The target was the serine/threonine-protein kinase RsbW from Pseudonocardia.

Target sequence: MFEQTGSPPGPPGPRDGTMPGTAWGIRVPGEAWTVGLVRGALRVWLGTVGWADGHTDDIVTATVEALIHALQHAHPTRIEGGPLWLEAGVVASPGSRHVEIALRPGGATSADELPAPVRDLTAAVDVHPTDGPAWDSHVLLRSHPNP

Starting minibinder: QFLFLSAEDFEKIFTEAFKVLNSREDKAEIPIDGRTVKVRQREGDIEVTISHGDERFVFEFWNP

Backbone model:
């Protein structure tokens, strides 16, 4: 019952070009303990898709920093620690692959509001508004490409 | 008891969740550090329930 707290818009999707069988999503309560859950899921997943260790550390760190930011700034009333959605996938390009991570709500209106590691450890960060309040944004991270 | 799991515990949970996703079983139960973790596949989603005594936490993930 608790999991059915309304009819939210679908989770933010990875971009077109996601490799089959590499995409997944998770919906968690907006509570601090979920940081460890998301970190663990990302590391298991990236190991499964064969991502290099150093590149894994970068995207995991960037994603965790974005998640911590969302926990602090999304749902500002914090009555219930509203839900967070994360989706992840691997996108293929000629000769390379990159990871895309989507997080909602982002708790930010621009990439500059996010902690510096989010931008510093990724190839791109985009923040897109939704129809809702300003903190209810989509944060999209793109890893540096990996062969 | 309050839910404080280590990163290693979450790795075990997700390893088992991905196994359920890739098998024909609809569910599994895994004891982790005195907690019961149920992994259940339903309608394309994986539901994970972590229970200890009267406390439980539910989250879900999917493979689109």
């Amino acid at each position: 019952m608790f999991e059915q707290t309304g009819s939210p818009p679908g989770p933010p999707g990875p971009r077109d070009g996601t490799m089959p069988g590499t995409a997944w999503g998770i919906r968690v309560p907006g509570e601090a303990w979920t940081v460890g859950l998301v970190r663990g899921a990302l590391r298991v997943w990236l190991g499964t898709v064969g991502w290099a260790d150093g590149h894994t550390d970068d995207i995991v760190t960037a994603t965790v920093e974005a998640l911590i930011h969302a926990l602090q700034h999304a749902h500002p009333t914090r009555i219930e620690g509203g839900p967070l959605w994360l989706e992840a996938g691997v996108v293929a390009s000629p000769g390379s692959r990159h990871v895309e991570i989507a997080l909602r709500p982002g708790g930010a209106t621009s990439a500059d509001e996010l902690p510096a590691p989010v931008r510093d450890l990724t190839a791109a960060v985009d923040v897109h508004p939704t129809d809702g309040p300003a903190w209810d944004s989509h944060v999209l991270l793109r890893s540096h490409p990996n062969p | 008891q309050f839910l404080f799991l280590s990163a290693e515990d979450f790795e075990k949970i997700f390893t088992e969740a991905f196994k359920v996703l890739n098998s024909r079983e609809d569910k599994a139960e895994i004891p982790i550090d005195g907690r019961t973790v149920k992994v259940r596949q339903r309608e394309g989603d994986i539901e994970v329930t972590i229970s200890h005594g009267d406390e439980r936490f539910v989250f879900e993930f999917w493979n689109p």

All structures and binding changes described here were computed, not measured.

The first candidate was p.Phe14Leu, in the binder's first helix. Phe14 had no assignable partners, because the starting design could not be placed reliably on the target. Predicted affinity stayed level, and the swap was not kept. The leucine lay against target Leu37, Gly40 and Ala41, which was apparently not enough by itself.

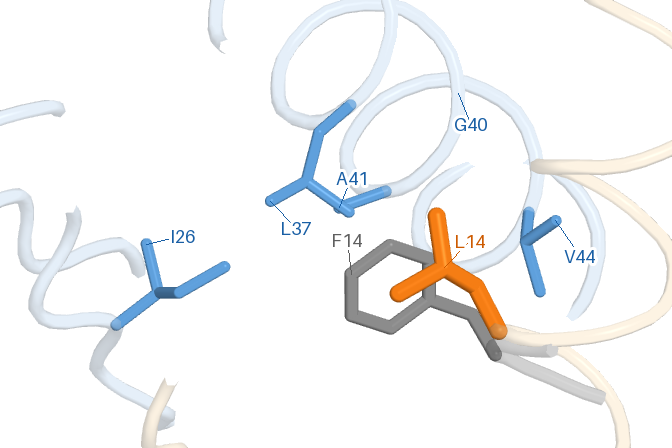
Binder p.Phe14Leu near target Leu37, Gly40 and Ala41, with the old side chain gray, the new one orange and target residues blue. Here and below, any dashes link polar atoms that lie close in one sampled model; the discussion ignores those that don't recur across predictions.

Next, p.Leu3Phe enlarged a binder loop residue with no known partners. The modelled interaction was essentially unchanged, and the binder's placement remained uncertain.

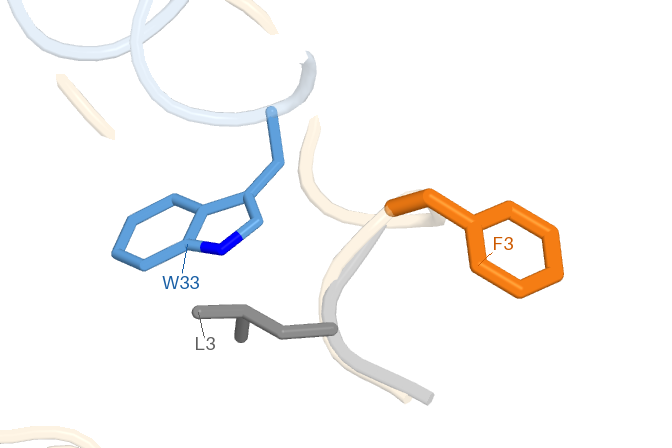
Binder p.Leu3Phe with target Trp33, the old binder overlaid on the new pose.

The swap p.Val58Arg put a positive charge in the binder's fourth strand, where valine had no defined contacts. It was computed to be neutral, and again no dependable pose emerged.

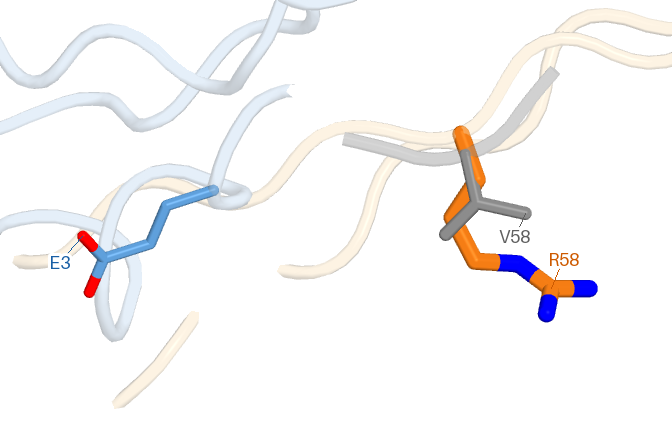
Binder p.Val58Arg with target Glu3.

In the binder's first helix, p.Glu11Asp shortened an acidic side chain whose partners were likewise unknown. Predicted affinity held steady. The complex was still poorly defined, so the starting sequence remained the working design.

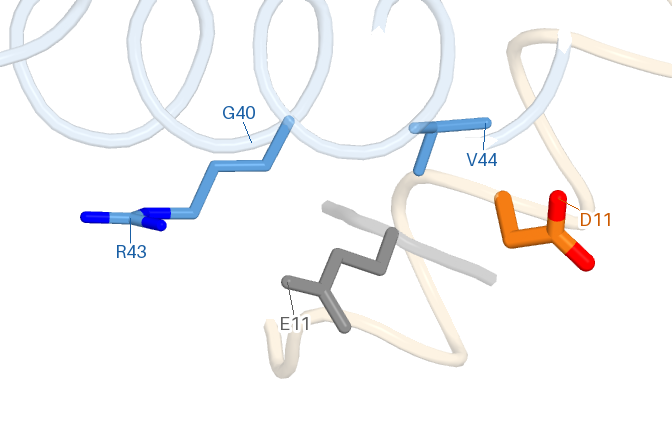
Binder p.Glu11Asp with target Gly40, Arg43 and Val44.

Back on the fourth strand, p.Phe57Lys replaced an aromatic residue that had no established contacts. The modelled interaction got much stronger, and this candidate became the working design. Lys57 formed a salt bridge with target Glu31 and rested against target Trp33. Lysine probably suited the spot because its hydrocarbon stem can cover a ring while its charged tip reaches a neighboring acid.

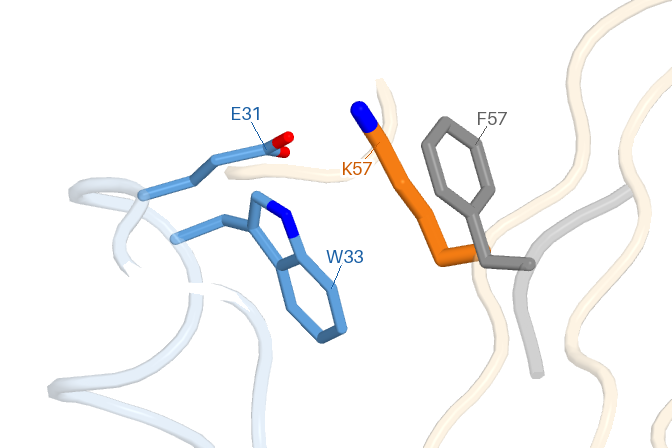
Binder p.Phe57Lys with target Glu31 and Trp33.

On this background, p.Phe14Leu was tried again, with Phe14 now touching target Ile26, Leu37, Ala41 and Val44. Predicted affinity rose, and the swap was carried forward. Leucine retained only Leu37 and Ala41, but binder Ala7, Phe10 and Glu11 gained contacts with target Arg39, Trp33 and Gly40, respectively. The smaller side chain may have let the two helices settle together, a benefit that appeared only once Lys57 was present.

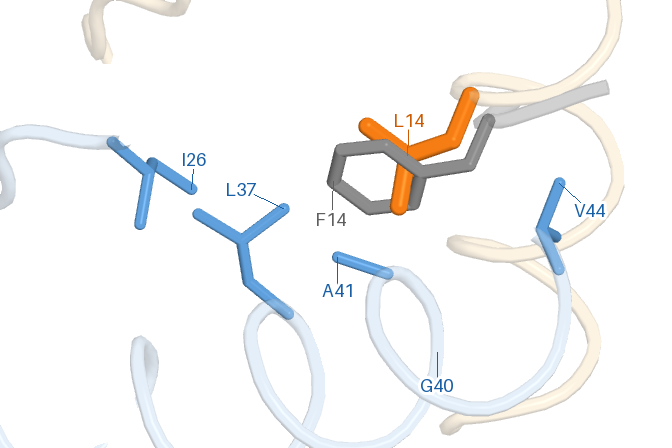
Binder p.Phe14Leu with target Ile26, Leu37, Gly40, Ala41 and Val44.

A turn earlier in that helix, p.Phe10Ile removed a ring that lay on target Trp33, Gly36 and Leu37. The computed effect was negligible, and Phe10 stayed. Isoleucine traded Trp33 for Gly40. Several neighboring helix contacts disappeared while binder Glu60 met target Arg27, so gains and losses may have cancelled.

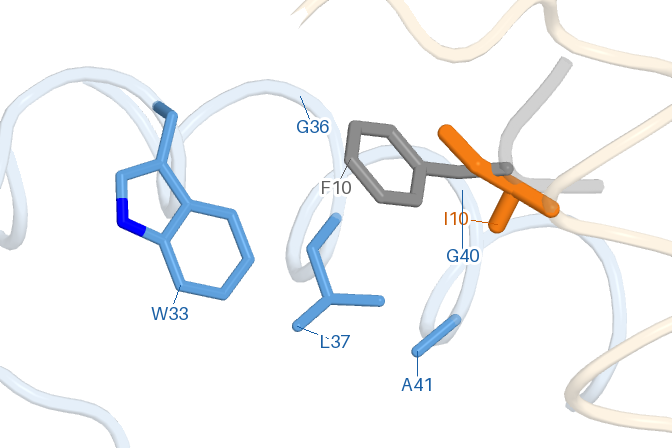
Binder p.Phe10Ile with target Trp33, Gly36, Leu37 and Gly40.

The candidate p.Phe59Leu altered a fourth-strand residue nestled among target Ile26, Trp33 and Leu37. It was computed to be strongly unfavorable and was dropped. The binder no longer had a reliable pose. Leucine is also hydrophobic, so this patch between the target's strand and helix probably needed the ring's size or flat shape.

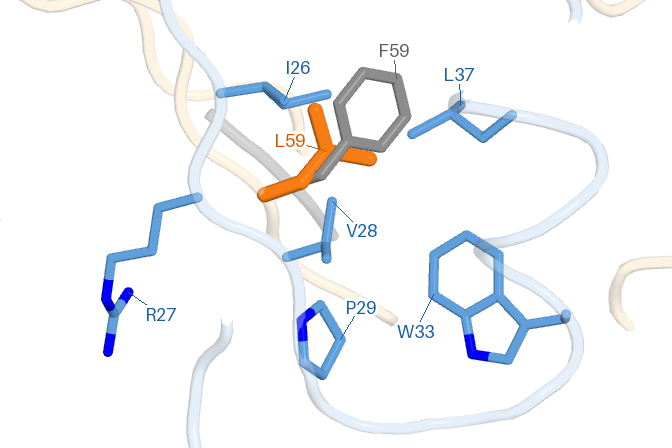
Binder p.Phe59Leu with target Ile26, Trp33 and Leu37.

With p.Lys57Ile, the charge was removed from a residue whose contact in the current working design was target Trp33. Predicted affinity fell sharply. Isoleucine still touched Trp33 and binder Phe18 reached target Trp24, but the helix contacts gained with Leu14 were lost. Since phenylalanine had also fared poorly here, a flexible, positive side chain near target Glu31 seemed to matter, although the salt bridge was not seen in every Lys57 model.

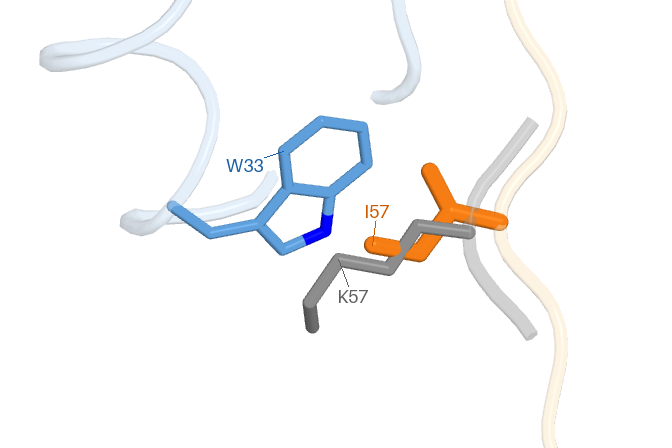
Binder p.Lys57Ile with target Trp33.

The pair p.Phe10Leu/p.Phe59Ser replaced binder rings that both touched target Trp33 and Leu37, with Phe10 also on Gly36 and Phe59 on Ile26. The modelled interaction got much weaker, and the binder could not be placed with any certainty. The swaps were not separated, but the earlier sensitivity of position 59 made the small, polar serine the likelier cause.

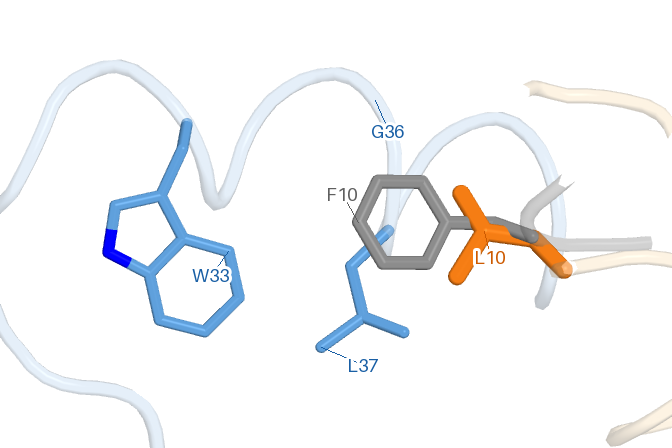
Binder p.Phe10Leu with target Trp33, Gly36 and Leu37.

Then p.Val58Trp added bulk where the binder's valine only grazed target Pro29 and Trp33. Predicted affinity dropped steeply, and no trustworthy pose remained. Valine's slight contacts did not explain this, though tryptophan may have crowded the interface edge or disturbed the binder's strand.

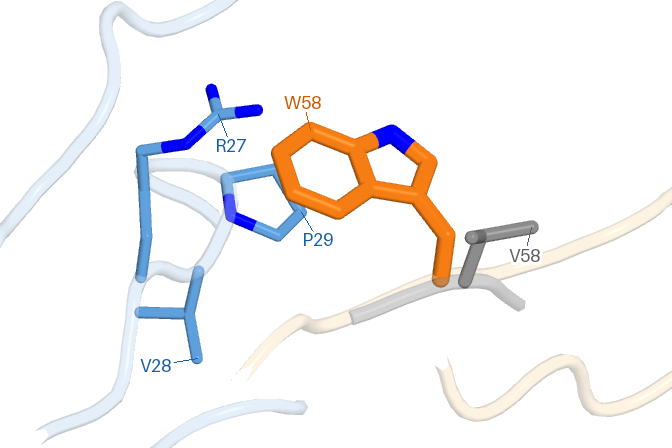
Binder p.Val58Trp with target Arg27, Val28 and Pro29.

The candidate p.Glu11Asp/p.Leu14His changed the binder helix where Glu11 met target Gly40 and Val44, and Leu14 met Leu37 and Ala41. The combination was computed to be unfavorable. Asp11 only brushed Val44, His14 found no stable partner, and the pose shifted, bringing binder Arg42 near the similarly charged target Arg27. Shorter reach and added polarity could each have loosened the helix. The working design still carried only Lys57 and Leu14 as changes.

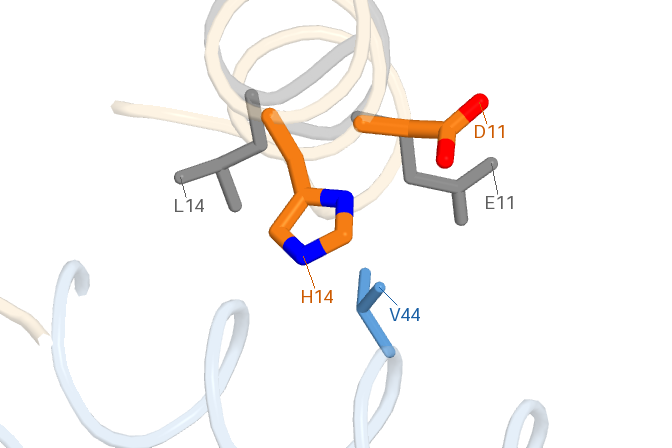
Binder p.Glu11Asp/p.Leu14His with target Val44, the old binder overlaid on the new pose.

Farther along the fourth strand, p.Phe61Ile trimmed a residue lying on target Trp24 and Ile26. The modelled interaction got stronger, and this candidate became the working design. Isoleucine kept only Ile26, while binder Phe18 gained target Trp24, Ala41 and Trp45. Removing the ring probably made room for Phe18, outweighing contacts lost by binder Ala7, Glu11 and Phe59.

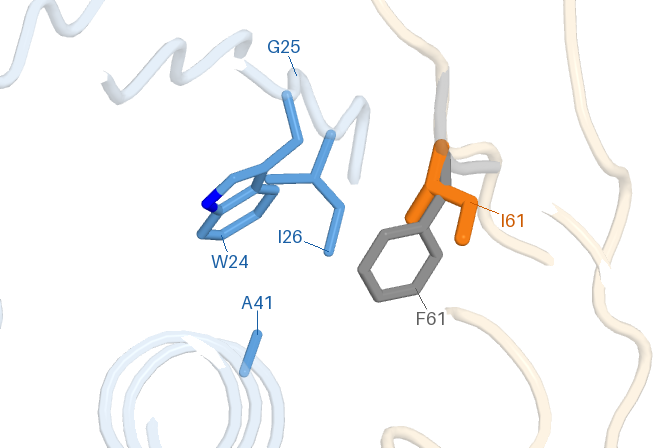
Binder p.Phe61Ile with target Trp24, Ile26 and Ala41.

In p.Ile61Leu/p.Pro64Tyr, the residues replaced were that isoleucine, on target Ile26, and the binder's terminal proline, on target Ala23 and Trp24. Predicted affinity rose, and both swaps were kept. Leu61 reached Trp24 as well as Ile26. Tyr64 touched target Pro14, Ala23, Trp24 and Glu87, hydrogen bonding to Glu87 and, backbone to backbone, to Ala23. Binder Trp62 also came to lie against Glu87. Unlike proline, tyrosine has a backbone NH and may have extended the strand pairing, but neither swap could be credited alone.

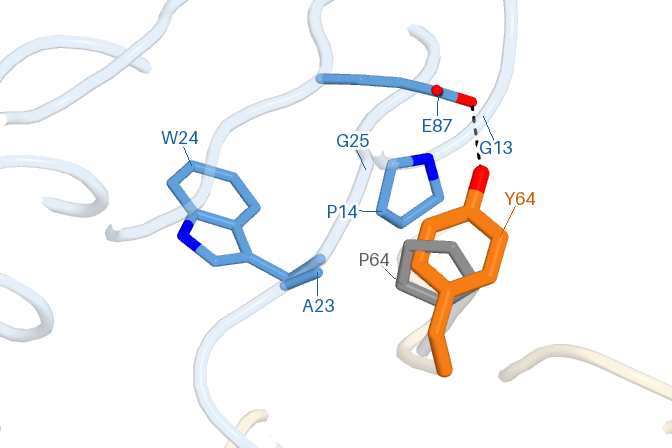
Binder p.Pro64Tyr with target Pro14, Ala23, Trp24 and Glu87.

The swap p.Leu14His was then tested by itself, with the binder's leucine resting on target Leu37, Gly40 and Ala41. Predicted affinity fell. Histidine kept those partners, added Val44 and hydrogen bonded to the Leu37 backbone, but binder Phe18 lost target Ala41 and binder Tyr64 lost target Trp24. As with phenylalanine, a ring here seemed to fit less well than leucine, and burying a polar one probably carried its own cost.

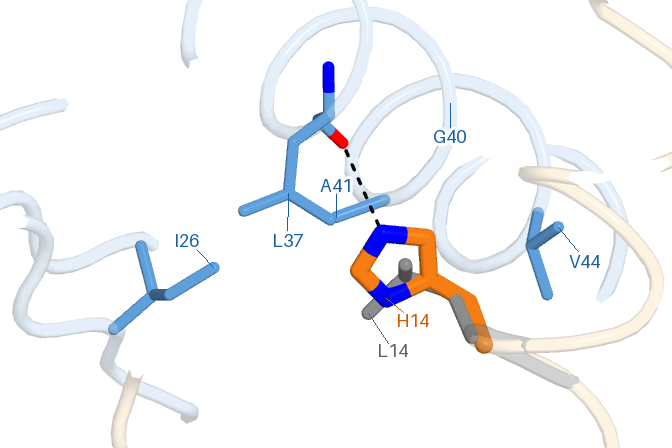
Binder p.Leu14His with target Leu37, Gly40, Ala41 and Val44.

The candidate p.Phe10Val/p.Tyr64Leu removed the binder's ring on target Trp33, Gly36 and Leu37, together with the tyrosine spanning target Pro14, Ala23, Trp24 and Glu87. The modelled interaction weakened. Val10 reached only Leu37, and Leu64 kept the backbone bond to Ala23 but lost Pro14 and the hydrogen bond to Glu87. Reduced coverage at either end of the interface could have been responsible.

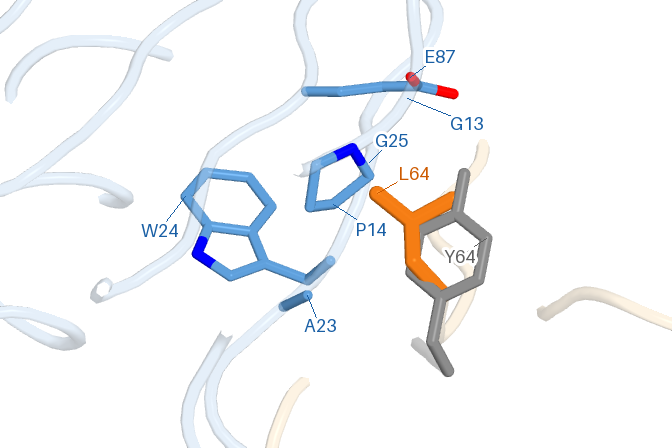
Binder p.Tyr64Leu with target Pro14, Ala23, Trp24 and Glu87.

Another pair, p.Trp62His/p.Tyr64Leu, replaced the same tyrosine and binder Trp62. The tryptophan lay across target Gly25, Ile26, Arg27, Trp85 and Glu87, with a backbone bond to Gly25 and a hydrogen bond to Glu87. The pair was computed to be unfavorable. Backbone pairing survived, but His62 touched only Gly25 and Trp85, neither new residue hydrogen bonded to Glu87, and binder Lys57 lost its salt bridge to target Glu31. Backbone bonds apparently could not make up for the missing side-chain contacts.

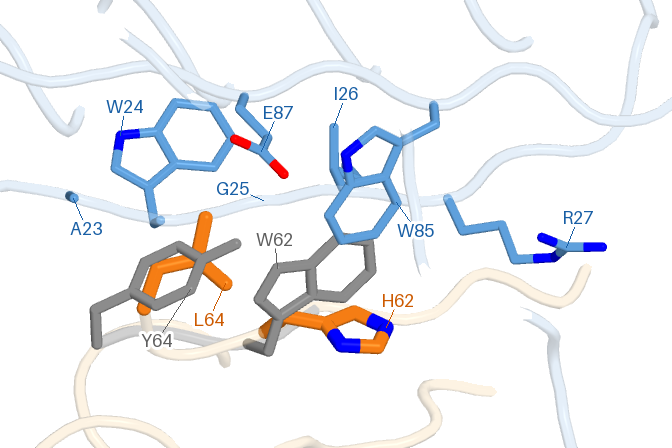
Binder p.Trp62His/p.Tyr64Leu with target Ala23, Gly25, Arg27, Trp85 and Glu87.

On its own, p.Trp62His replaced that broadly engaged tryptophan while leaving Tyr64 in place. Predicted affinity fell a long way. Histidine again held target Gly25 and Trp85 but lost Ile26, Arg27 and Glu87, suggesting that it was too small to span the target's sheet. The contacts did not explain why this cost more than the double swap.

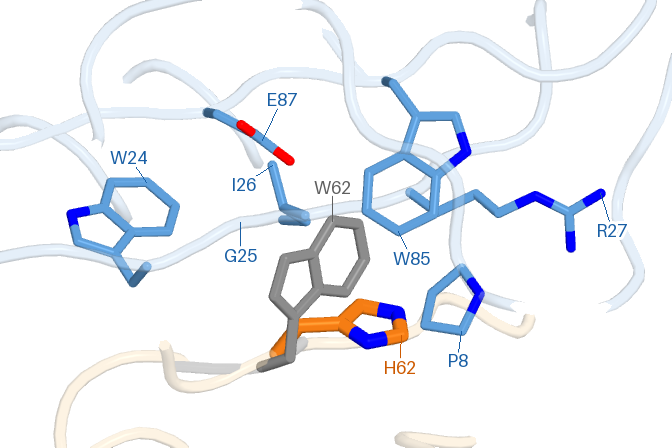
Binder p.Trp62His with target Gly25, Ile26, Arg27, Trp85 and Glu87.

The best design overall carried p.Phe14Leu/p.Phe57Lys/p.Phe61Leu/p.Pro64Tyr. Its modelled interaction was far stronger than that of the starting design, and its interface was predicted with confidence.

Final sequence: QFLFLSAEDFEKILTEAFKVLNSREDKAEIPIDGRTVKVRQREGDIEVTISHGDERKVFELWNY

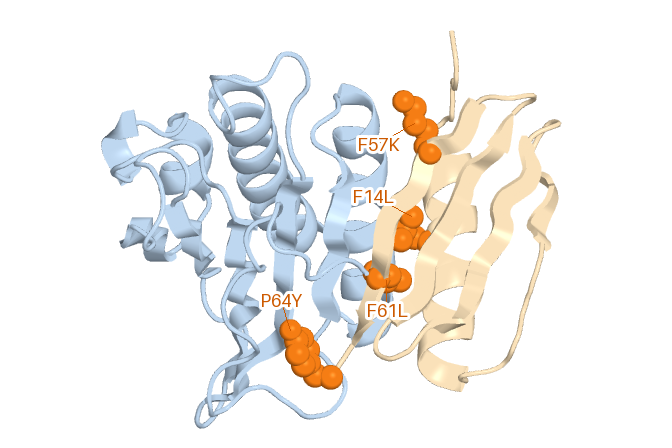
The final complex, with the target pale blue, the binder pale orange and side chains that differ from the start as orange spheres.

The predictions favored a binder that paired a strand with the target's Ala23 to Arg27 stretch, through the backbones of binder residues 60, 62 and 64. Along that strand, they favored lysine at 57 beside target Glu31 and Trp33, phenylalanine at 59 on Ile26, Val28 and Leu37, and tryptophan at 62 reaching Trp85 and Glu87. An aliphatic residue suited position 61, and tyrosine at 64 was supported only in combined swaps. Binder Glu60 formed a salt bridge with target Arg27 but was never varied.

Against the target's helix, the predictions favored a nonpolar face: phenylalanine or isoleucine at binder position 10, leucine at 14, and room for Phe18 to reach target Trp24 and Trp45. They disfavored rings at 14, hydrophobic replacements for Lys57, tryptophan at 58, and smaller side chains at 59 or 62.